# Side-chain replacements in a minibinder against a gamma-glutamylcyclotransferase

The target is a glutathione-specific gamma-glutamylcyclotransferase from Parvibaculaceae. The binding site spans several of its beta strands, nearby loops and its N-terminal segment.

Target sequence: MRHRTPPIGPDGLWIFGYGSLMWEPGFAYRRAERAQVTGWHRRMSMMGSKSYGWVSRPGLAAGLHPGGVVDGIAFLLAPEDCPATLPVLSAREWAYLAVMAPARLASGERVRALTYVAHPTNGRFHPHRPRGDFLRRLNHGVGRKGAAADYLRLSAEALTAHGVYLSDLHDLVPLIDRGRAATAKRR

The binder has 66 residues and meets this site mainly through its first helix, its first strand and the loop after that strand.

Starting binder sequence: DEELAAQIAVLEASLRAHWSPESPGPSDQVDLLISGPGFPFIDIRVTKAELEAIIAALKAERRRRA

Predicted complex (target, then binder):
């Protein structure tokens, strides 16, 4: 079963990004707004793809898990762009489940947004990581130049650009930089 | 049985996402669309009580299989 196409409204389709979609959506959009989705929370629980790791040495990527609240960026796709964009996005997010979730935009507007949540039976789903192993993978990274560390930094920067600070994400960035600097000195 | 556990978890997340104290009332219907590779397609229109009943039935089925 592949991702199904959601209903496309007259104004288009909102897409909610909470990871790499926030800084590299890969599609044209009419609007991008800070947004919050209730009932889901972000975890670094997915083994990464080629962008932030190699096929044989995958990195870490974000996924949404039940419960809590998540901040991110919602993008409005024009109706005419959806037929070309959604198949590409579906292929990009093949390891995730597509769901429609209510989102509250920074404007106060409530919309339904397409988002991609962790797929609990997918082979890339690895939710149970000790904290020490998580930090070790970020600091000694596989794939391109500490891909997991770049993923976190770029996610934090995208949120900052929209006026959002998340202590559980932004406070991790300095820890990554210190670890990477310490590793570099040892060489 | 991992698929049934995953369906239950995603439906419970959908219940919390769509019906918060400030969200639509329990009698309002919501369209749920959940899809992905290797995941049973879900495309239903339900009230809160109907979704709760579906979740309860799936949990009972999971217990029977255990």
């Amino acid at each position: 079963m592949r991702h199904r196409t959601p209903p496309i409204g007259p104004d288009g389709l909102w897409i909610f990004g909470y990871g790499s979609l926030m800084w590299e959506p890969g599609f044209a959009y009419r609007r991008a707004e800070r947004a919050q989705v209730t009932g889901w929370h972000r975890r670094m629980s997915m083994m990464g793809s080629k962008s932030y790791g190699w096929v044989s040495r995958p990195g870490l990527a974000a996924g949404l898990h039940p419960g809590g609240v998540v901040d991110g960026i919602a993008f409005l796709l024009a109706p005419e762009d959806c037929p070309a964009t959604l198949p590409v996005l579906s292929a990009r997010e093949w390891a995730y489940l597509a769901v429609m979730a209510p989102a509250r935009l920074a404007s106060g507007e409530r919309v339904r947004a397409l988002t991609y949540v962790a797929h609990p039976t997918n082979g890339r789903f690895h939710p149970h990581r000790p904290r020490g192993d998580f930090l070790r993978r970020l600091n000694h990274g596989v794939g391109r130049k500490g891909a997991a560390a770049d993923y976190l930094r770029l996610s934090a920067e995208a949120l900052t650009a929209h006026g959002v600070y998340l202590s559980d994400l932004h406070d991790l960035v300095p820890l990554i930089d210190r670890g990477r600097a310490a590793t570099a000195k040892r060489r | 049985d991992e698929e049934l556990a995953a369906q239950i978890a995603v439906l419970e997340a959908s219940l919390r996402a769509h019906w918060s104290p400030e969200s639509p009332g329990p009698s309002d219907q919501v369209d749920l669309l959940i899809s992905g590779p290797g995941f049973p397609f879900i495309d239903i229109r339900v009230t809160k009580a109907e979704l709760e009943a579906i979740i309860a039935a799936l949990k009972a089925e999971r217990r029977r299989r255990a």

All structures and binding effects described here are computed rather than measured. Each design is made from, and compared with, the parent sequence, meaning the best one so far.

## Design 1: I34M and F39I

Binder Ile34, in the first strand, rests against target Val99, while Phe39, in the following loop, lies against target Leu97 and His119. With the replacements I34M and F39I, computed binding goes down.

The variant cannot be placed reliably on the target. The branched and aromatic shapes of the original residues may matter beyond their hydrophobicity, but the two effects cannot be separated.

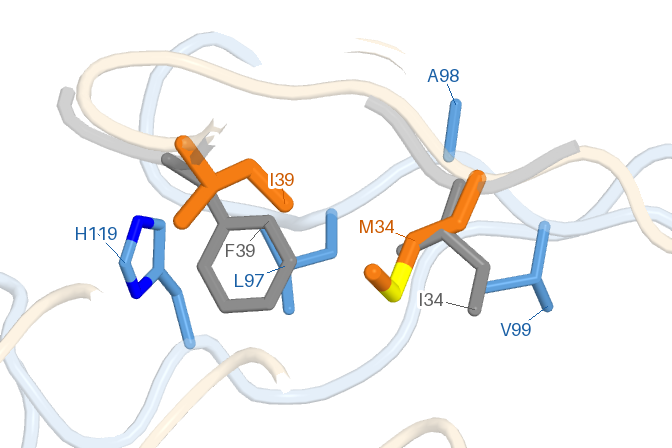
I34M and F39I, with old side chains in gray, new ones in orange, and target Leu97, Ala98, Val99 and His119 in blue. Throughout, dashed lines are the polar contacts of just the one model drawn; the description keeps to bonds found in a majority of the models.

## Design 2: P37D and F41E

The replacements P37D and F41E put two acids in the binder's loop. Pro37 touches target His3 and Trp94 and hydrogen-bonds through its backbone to target His119; Phe41 touches target Met1 and Arg4. Computed binding goes up, and both replacements enter the parent sequence.

Asp37 keeps only the backbone bond, while Glu41 stays against target Arg4 and adds a salt bridge to it. Elsewhere, binder Glu22 pairs with target Arg110. Negative charge probably suits the target's arginine-rich N-terminus, although this comparison credits neither replacement alone.

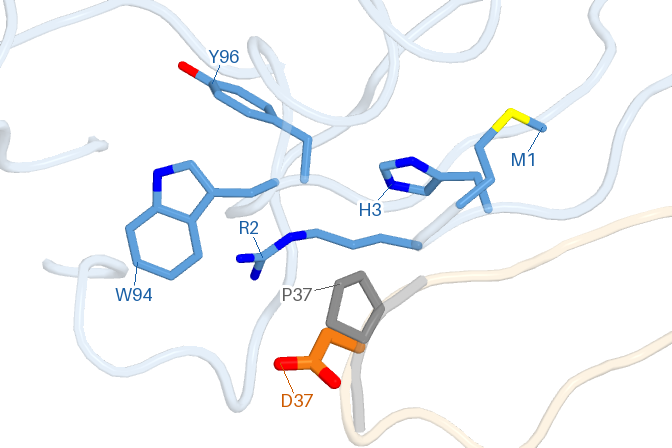
P37D beside target Met1, Arg2, His3, Trp94 and Tyr96.

## Design 3: D37H and G38S

In the same loop, D37H replaces the aspartate whose backbone bonds to target His119, and G38S replaces a glycine that only grazes target His119 and Thr121. Computed binding falls sharply.

No dependable bound arrangement emerges. The turn may need glycine's backbone freedom, or histidine may fit poorly beside the basic N-terminus.

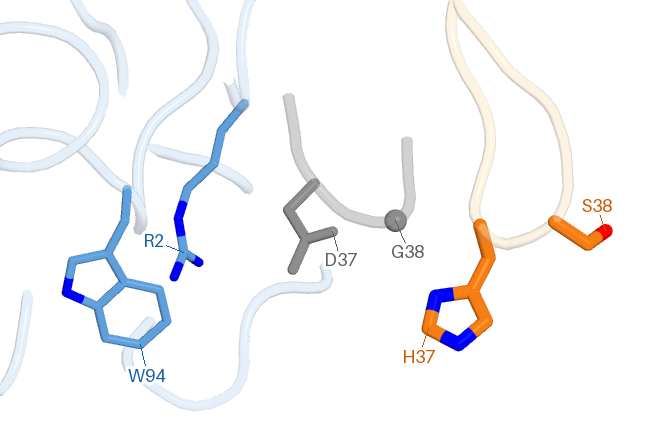
D37H and G38S overlaid on the parent's pose, near target Arg2 and Trp94.

## Design 4: D31T and E41F

Binder Asp31, in the first strand, makes a backbone hydrogen bond to target Arg112, and Glu41 pairs with target Arg4. Together, D31T and E41F send computed binding far down.

The complex is too uncertain for its contacts to be read. Losing two negative charges near arginines is a plausible cause. Since the starting binder docks with Phe41, that residue alone seems unlikely to prevent docking.

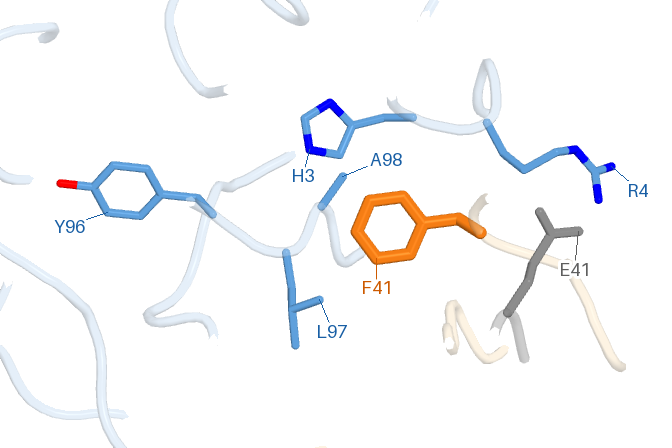
E41F overlaid on the parent's pose, with target His3, Arg4, Tyr96, Leu97 and Ala98.

## Design 5: A9L

Ala9, on the binder's first helix, scarcely reaches target Pro66. With A9L, computed binding goes up, and the leucine is carried forward.

Leu9 now sits against the proline ring. The longer nonpolar side chain probably fills a gap, outweighing the loss of the binder's Glu22 salt bridge and of a hydrogen bond from binder His18 to the backbone of target Met100.

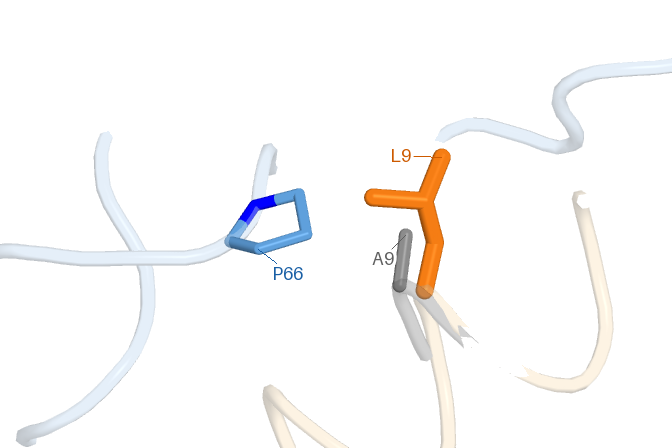
A9L next to target Pro66.

## Design 6: L33W

The replacement L33W changes a first-strand leucine whose only partner in the parent sequence is target Arg4. Computed binding rises, so Trp33 joins the parent sequence.

The tryptophan contacts Arg4, Pro6 and Pro7 in the target's N-terminal segment and Ala98, Val99, Met100 and Leu114 in its strands. A backbone-to-backbone hydrogen bond forms with target Met100, and binder Val10 settles against target Leu97 and Pro120. The broad indole ring appears to bridge two parts of the site, which may also steady the pairing of binder and target strands.

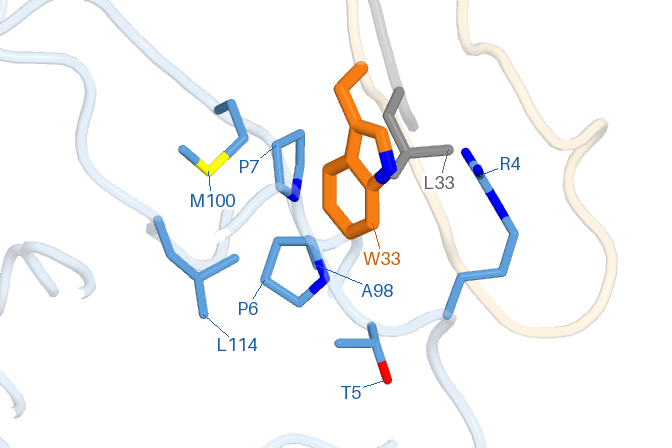
L33W among target Arg4, Thr5, Pro6, Pro7, Ala98, Met100 and Leu114.

## Design 7: D37P

In the current parent sequence, Asp37 forms a salt bridge with target Arg2 as well as its backbone bond to target His119. D37P restores the starting proline, and computed binding stays about level. The parent keeps Asp37.

Proline preserves the backbone bond and gives up the salt bridge, while binder Ala17 gains contact with target Pro102. The charge at 37 therefore seems dispensable, which indirectly suggests that F41E matters more in Design 2.

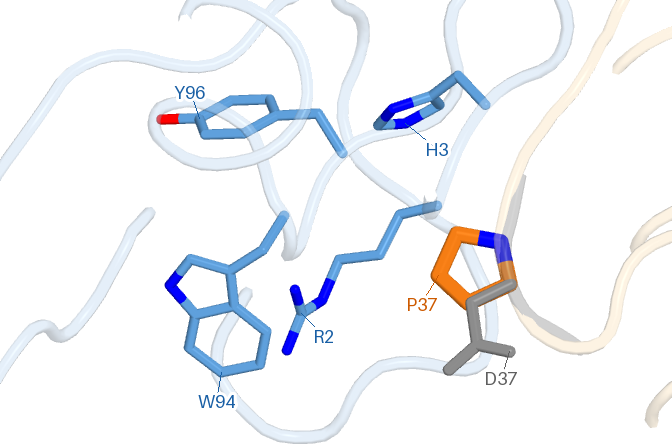
D37P near target Arg2, His3, Trp94 and Tyr96.

## Design 8: S35G and E41D

Binder Ser35, in the first strand, touches target His3, hydrogen-bonds to the backbone of target Arg4 and pairs backbone to backbone with target Ala98. S35G removes its side chain, while E41D shortens the acid facing Arg4. The result is a drop in computed binding.

Asp41 retains the salt bridge, but Gly35 keeps only the Ala98 bond. The missing hydroxyl and a more flexible strand are likely causes, though the shorter acid may contribute.

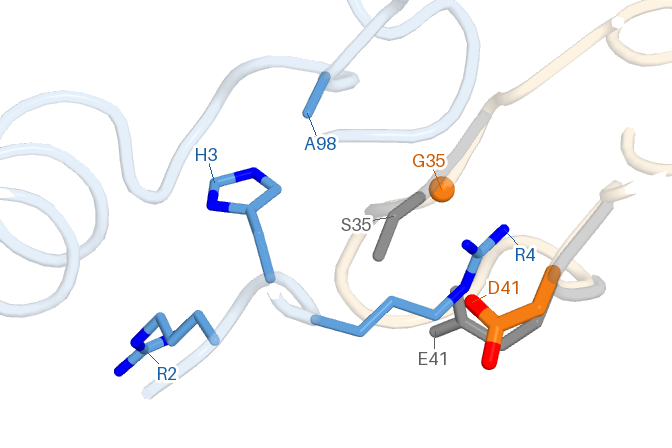
S35G and E41D with target Arg2, His3, Arg4 and Ala98.

## Design 9: S35L and E41G

S35L and E41G replace the same binder residues, which hold target Arg4 by its backbone and its side chain, respectively. Computed binding goes down steeply.

Leu35 keeps the bond to target Ala98 and touches target Met1, while Gly41 only brushes Met1 and Arg4. Losing both the hydrogen bond and the salt bridge to Arg4 may explain the size of the fall.

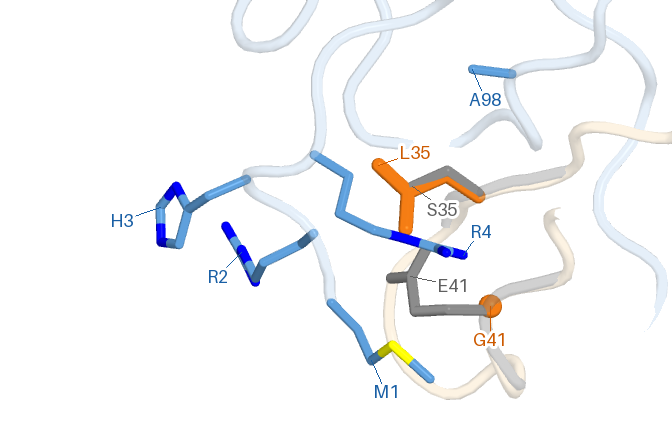
S35L and E41G beside target Met1, Arg2, His3, Arg4 and Ala98.

## Design 10: W33Y and S35D

W33Y reduces the binder ring lying between the target's N-terminal segment and strands, and S35D puts an acid in place of the serine against target His3. A large decrease in computed binding follows.

Both new residues hydrogen-bond to the backbone of target Arg4, but Tyr33 does not reach target Leu114 and Asp35 leaves His3. Polar contacts apparently cannot make up for the altered fit.

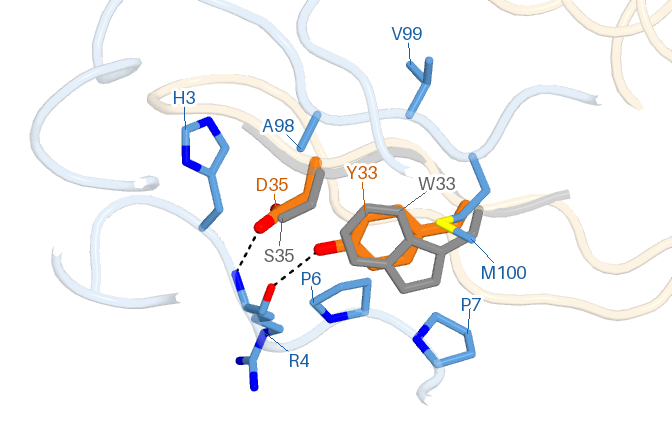
W33Y and S35D among target His3, Arg4, Pro6, Pro7, Ala98, Val99 and Met100.

## Design 11: E22K and I42L

Binder Glu22, in a loop, and Ile42, in the second strand, use their backbones to hydrogen-bond to target Arg110 and Arg4, respectively. With E22K and I42L, computed binding goes far down.

Lys22 hardly meets Arg110, Leu42 has no lasting target contact, and binder Asp31 loses its bond to target Arg112. Side chains can influence backbone contacts: lysine may be repelled by the arginine, and leucine may support the strand less well than beta-branched isoleucine.

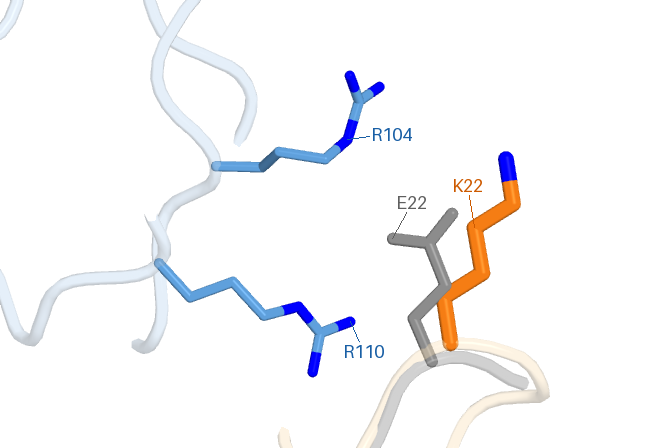
E22K near target Arg104 and Arg110.

## Design 12: E22A and E41D

E22A removes the charge from the binder residue bonded to target Arg110, and E41D shortens the one paired with target Arg4. Computed binding is essentially unchanged, and the parent sequence stands.

Ala22 makes no persistent contact, and Asp41 touches Arg4 without a salt bridge here. Unless the effects offset each other, neither glutamate is strictly required. This points toward S35G in Design 8, and toward the added lysine or I42L in Design 11.

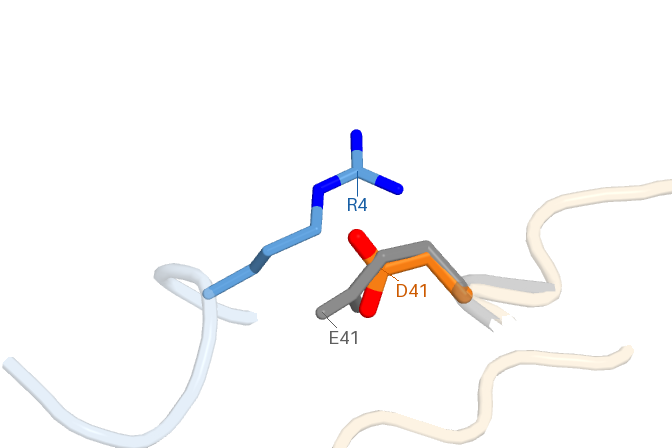
E41D beside target Arg4.

## Design 13: S35I

The single replacement S35I puts a branched, nonpolar side chain where the binder's serine meets target His3, Arg4 and Ala98. It lowers computed binding.

Ile35 keeps the His3 contact and the Ala98 bond but cannot hydrogen-bond to the Arg4 backbone. Although some contacts form elsewhere, binder Val10 loses target Leu97 and Pro120. The added bulk may shift the binder as well as costing it a polar contact.

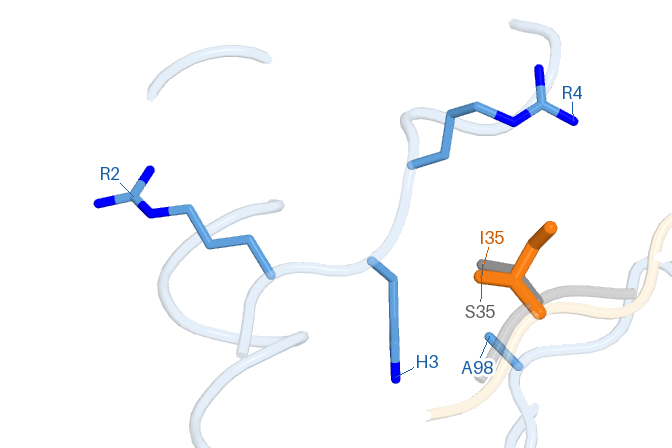
S35I with target Arg2, His3, Arg4 and Ala98.

## Design 14: F39M

Binder Phe39 lies against target Leu97 and His119. When F39M exchanges its ring for a flexible chain, computed binding goes down.

Met39 reaches only Leu97. Binder Val10 also loses its contacts, and binder Asp43 its salt bridge to target Arg4. A flat ring probably spans Leu97 and His119 better than an aliphatic side chain, consistent with Design 1.

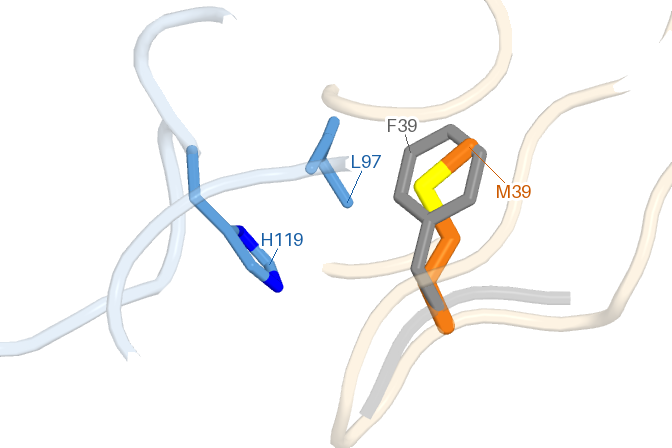
F39M next to target Leu97 and His119.

## Design 15: W33Y and S35F

W33Y alters the binder ring that reaches target Pro7 and Leu114, while S35F replaces the serine bonded to the backbone of target Arg4. Computed binding drops by a wide margin.

Tyr33 bonds to that backbone and touches target Thr5 but misses Pro7 and Leu114. Phe35 lies against target His3 and Arg4 without serine's hydrogen bond to the latter. The pair may underfill one space while crowding the next.

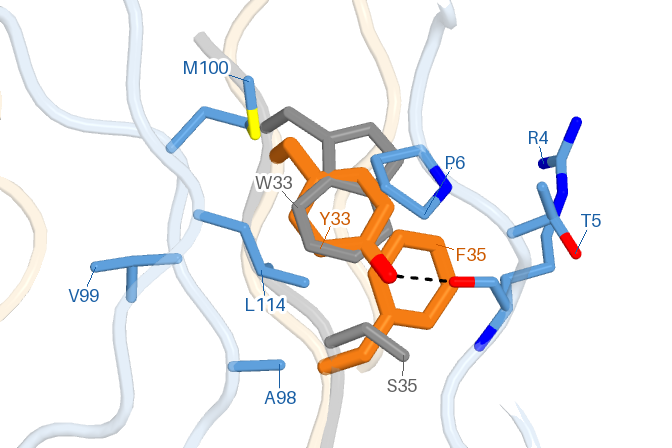
W33Y and S35F among target Arg4, Thr5, Pro6, Ala98, Val99, Met100 and Leu114.

## Design 16: S35D

Here S35D alone replaces the binder serine that contacts target His3, Arg4 and Ala98. Computed binding goes down.

Asp35 keeps both hydrogen bonds and adds a salt bridge to Arg4. However, it leaves His3, binder Asp37 loses target Arg2, and binder Asp31 loses target Arg112. Another acid may disturb the neighboring interactions more than it contributes. The decline is smaller than in Design 10, suggesting that W33Y carries its own cost there.

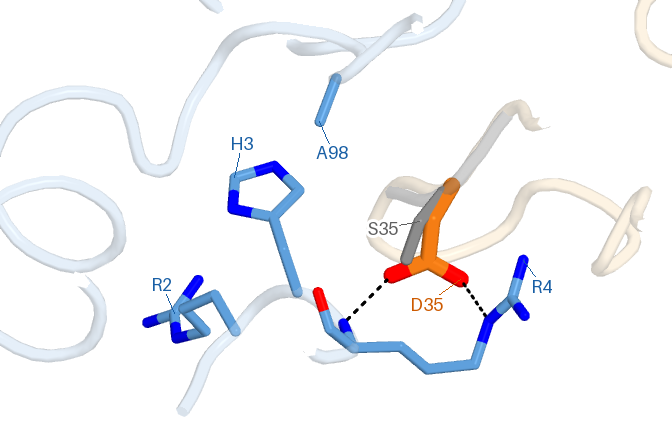
S35D beside target Arg2, His3, Arg4 and Ala98.

## What the target wants from a binder

The best sequence is Design 6, which carries A9L, L33W, P37D and F41E. Its computed binding is far above that of the start, and its interface is predicted with confidence.

Final binder sequence: DEELAAQILVLEASLRAHWSPESPGPSDQVDLWISGDGFPEIDIRVTKAELEAIIAALKAERRRRA

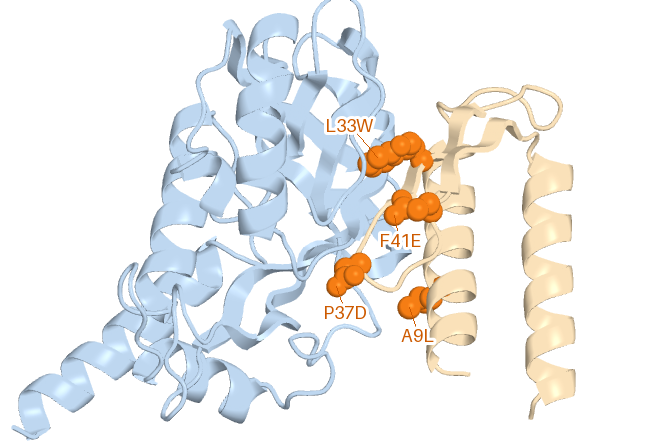
The final complex, with the target in pale blue, the binder in pale orange and the side chains that differ from the start as orange spheres.

The predictions favor a binder strand that pairs with the backbone of target Ala98 and Met100. On it, position 33 prefers tryptophan, which spans the target's N-terminal prolines and Leu114. Position 35 prefers small, neutral, hydrogen-bonding serine to every alternative tried. Nonpolar support comes from binder Leu9 against target Pro66 and from the ring of binder Phe39 against target Leu97 and His119.

Near target Arg4, the predictions favor an acid at binder position 41, while position 37 accepts aspartate or proline. They argue against glycine, bulk or negative charge at 35, a smaller ring at 33 and loss of the ring at 39. The pairs D37H with G38S, D31T with E41F, and E22K with I42L also lower computed binding greatly, although each member's share remains unresolved.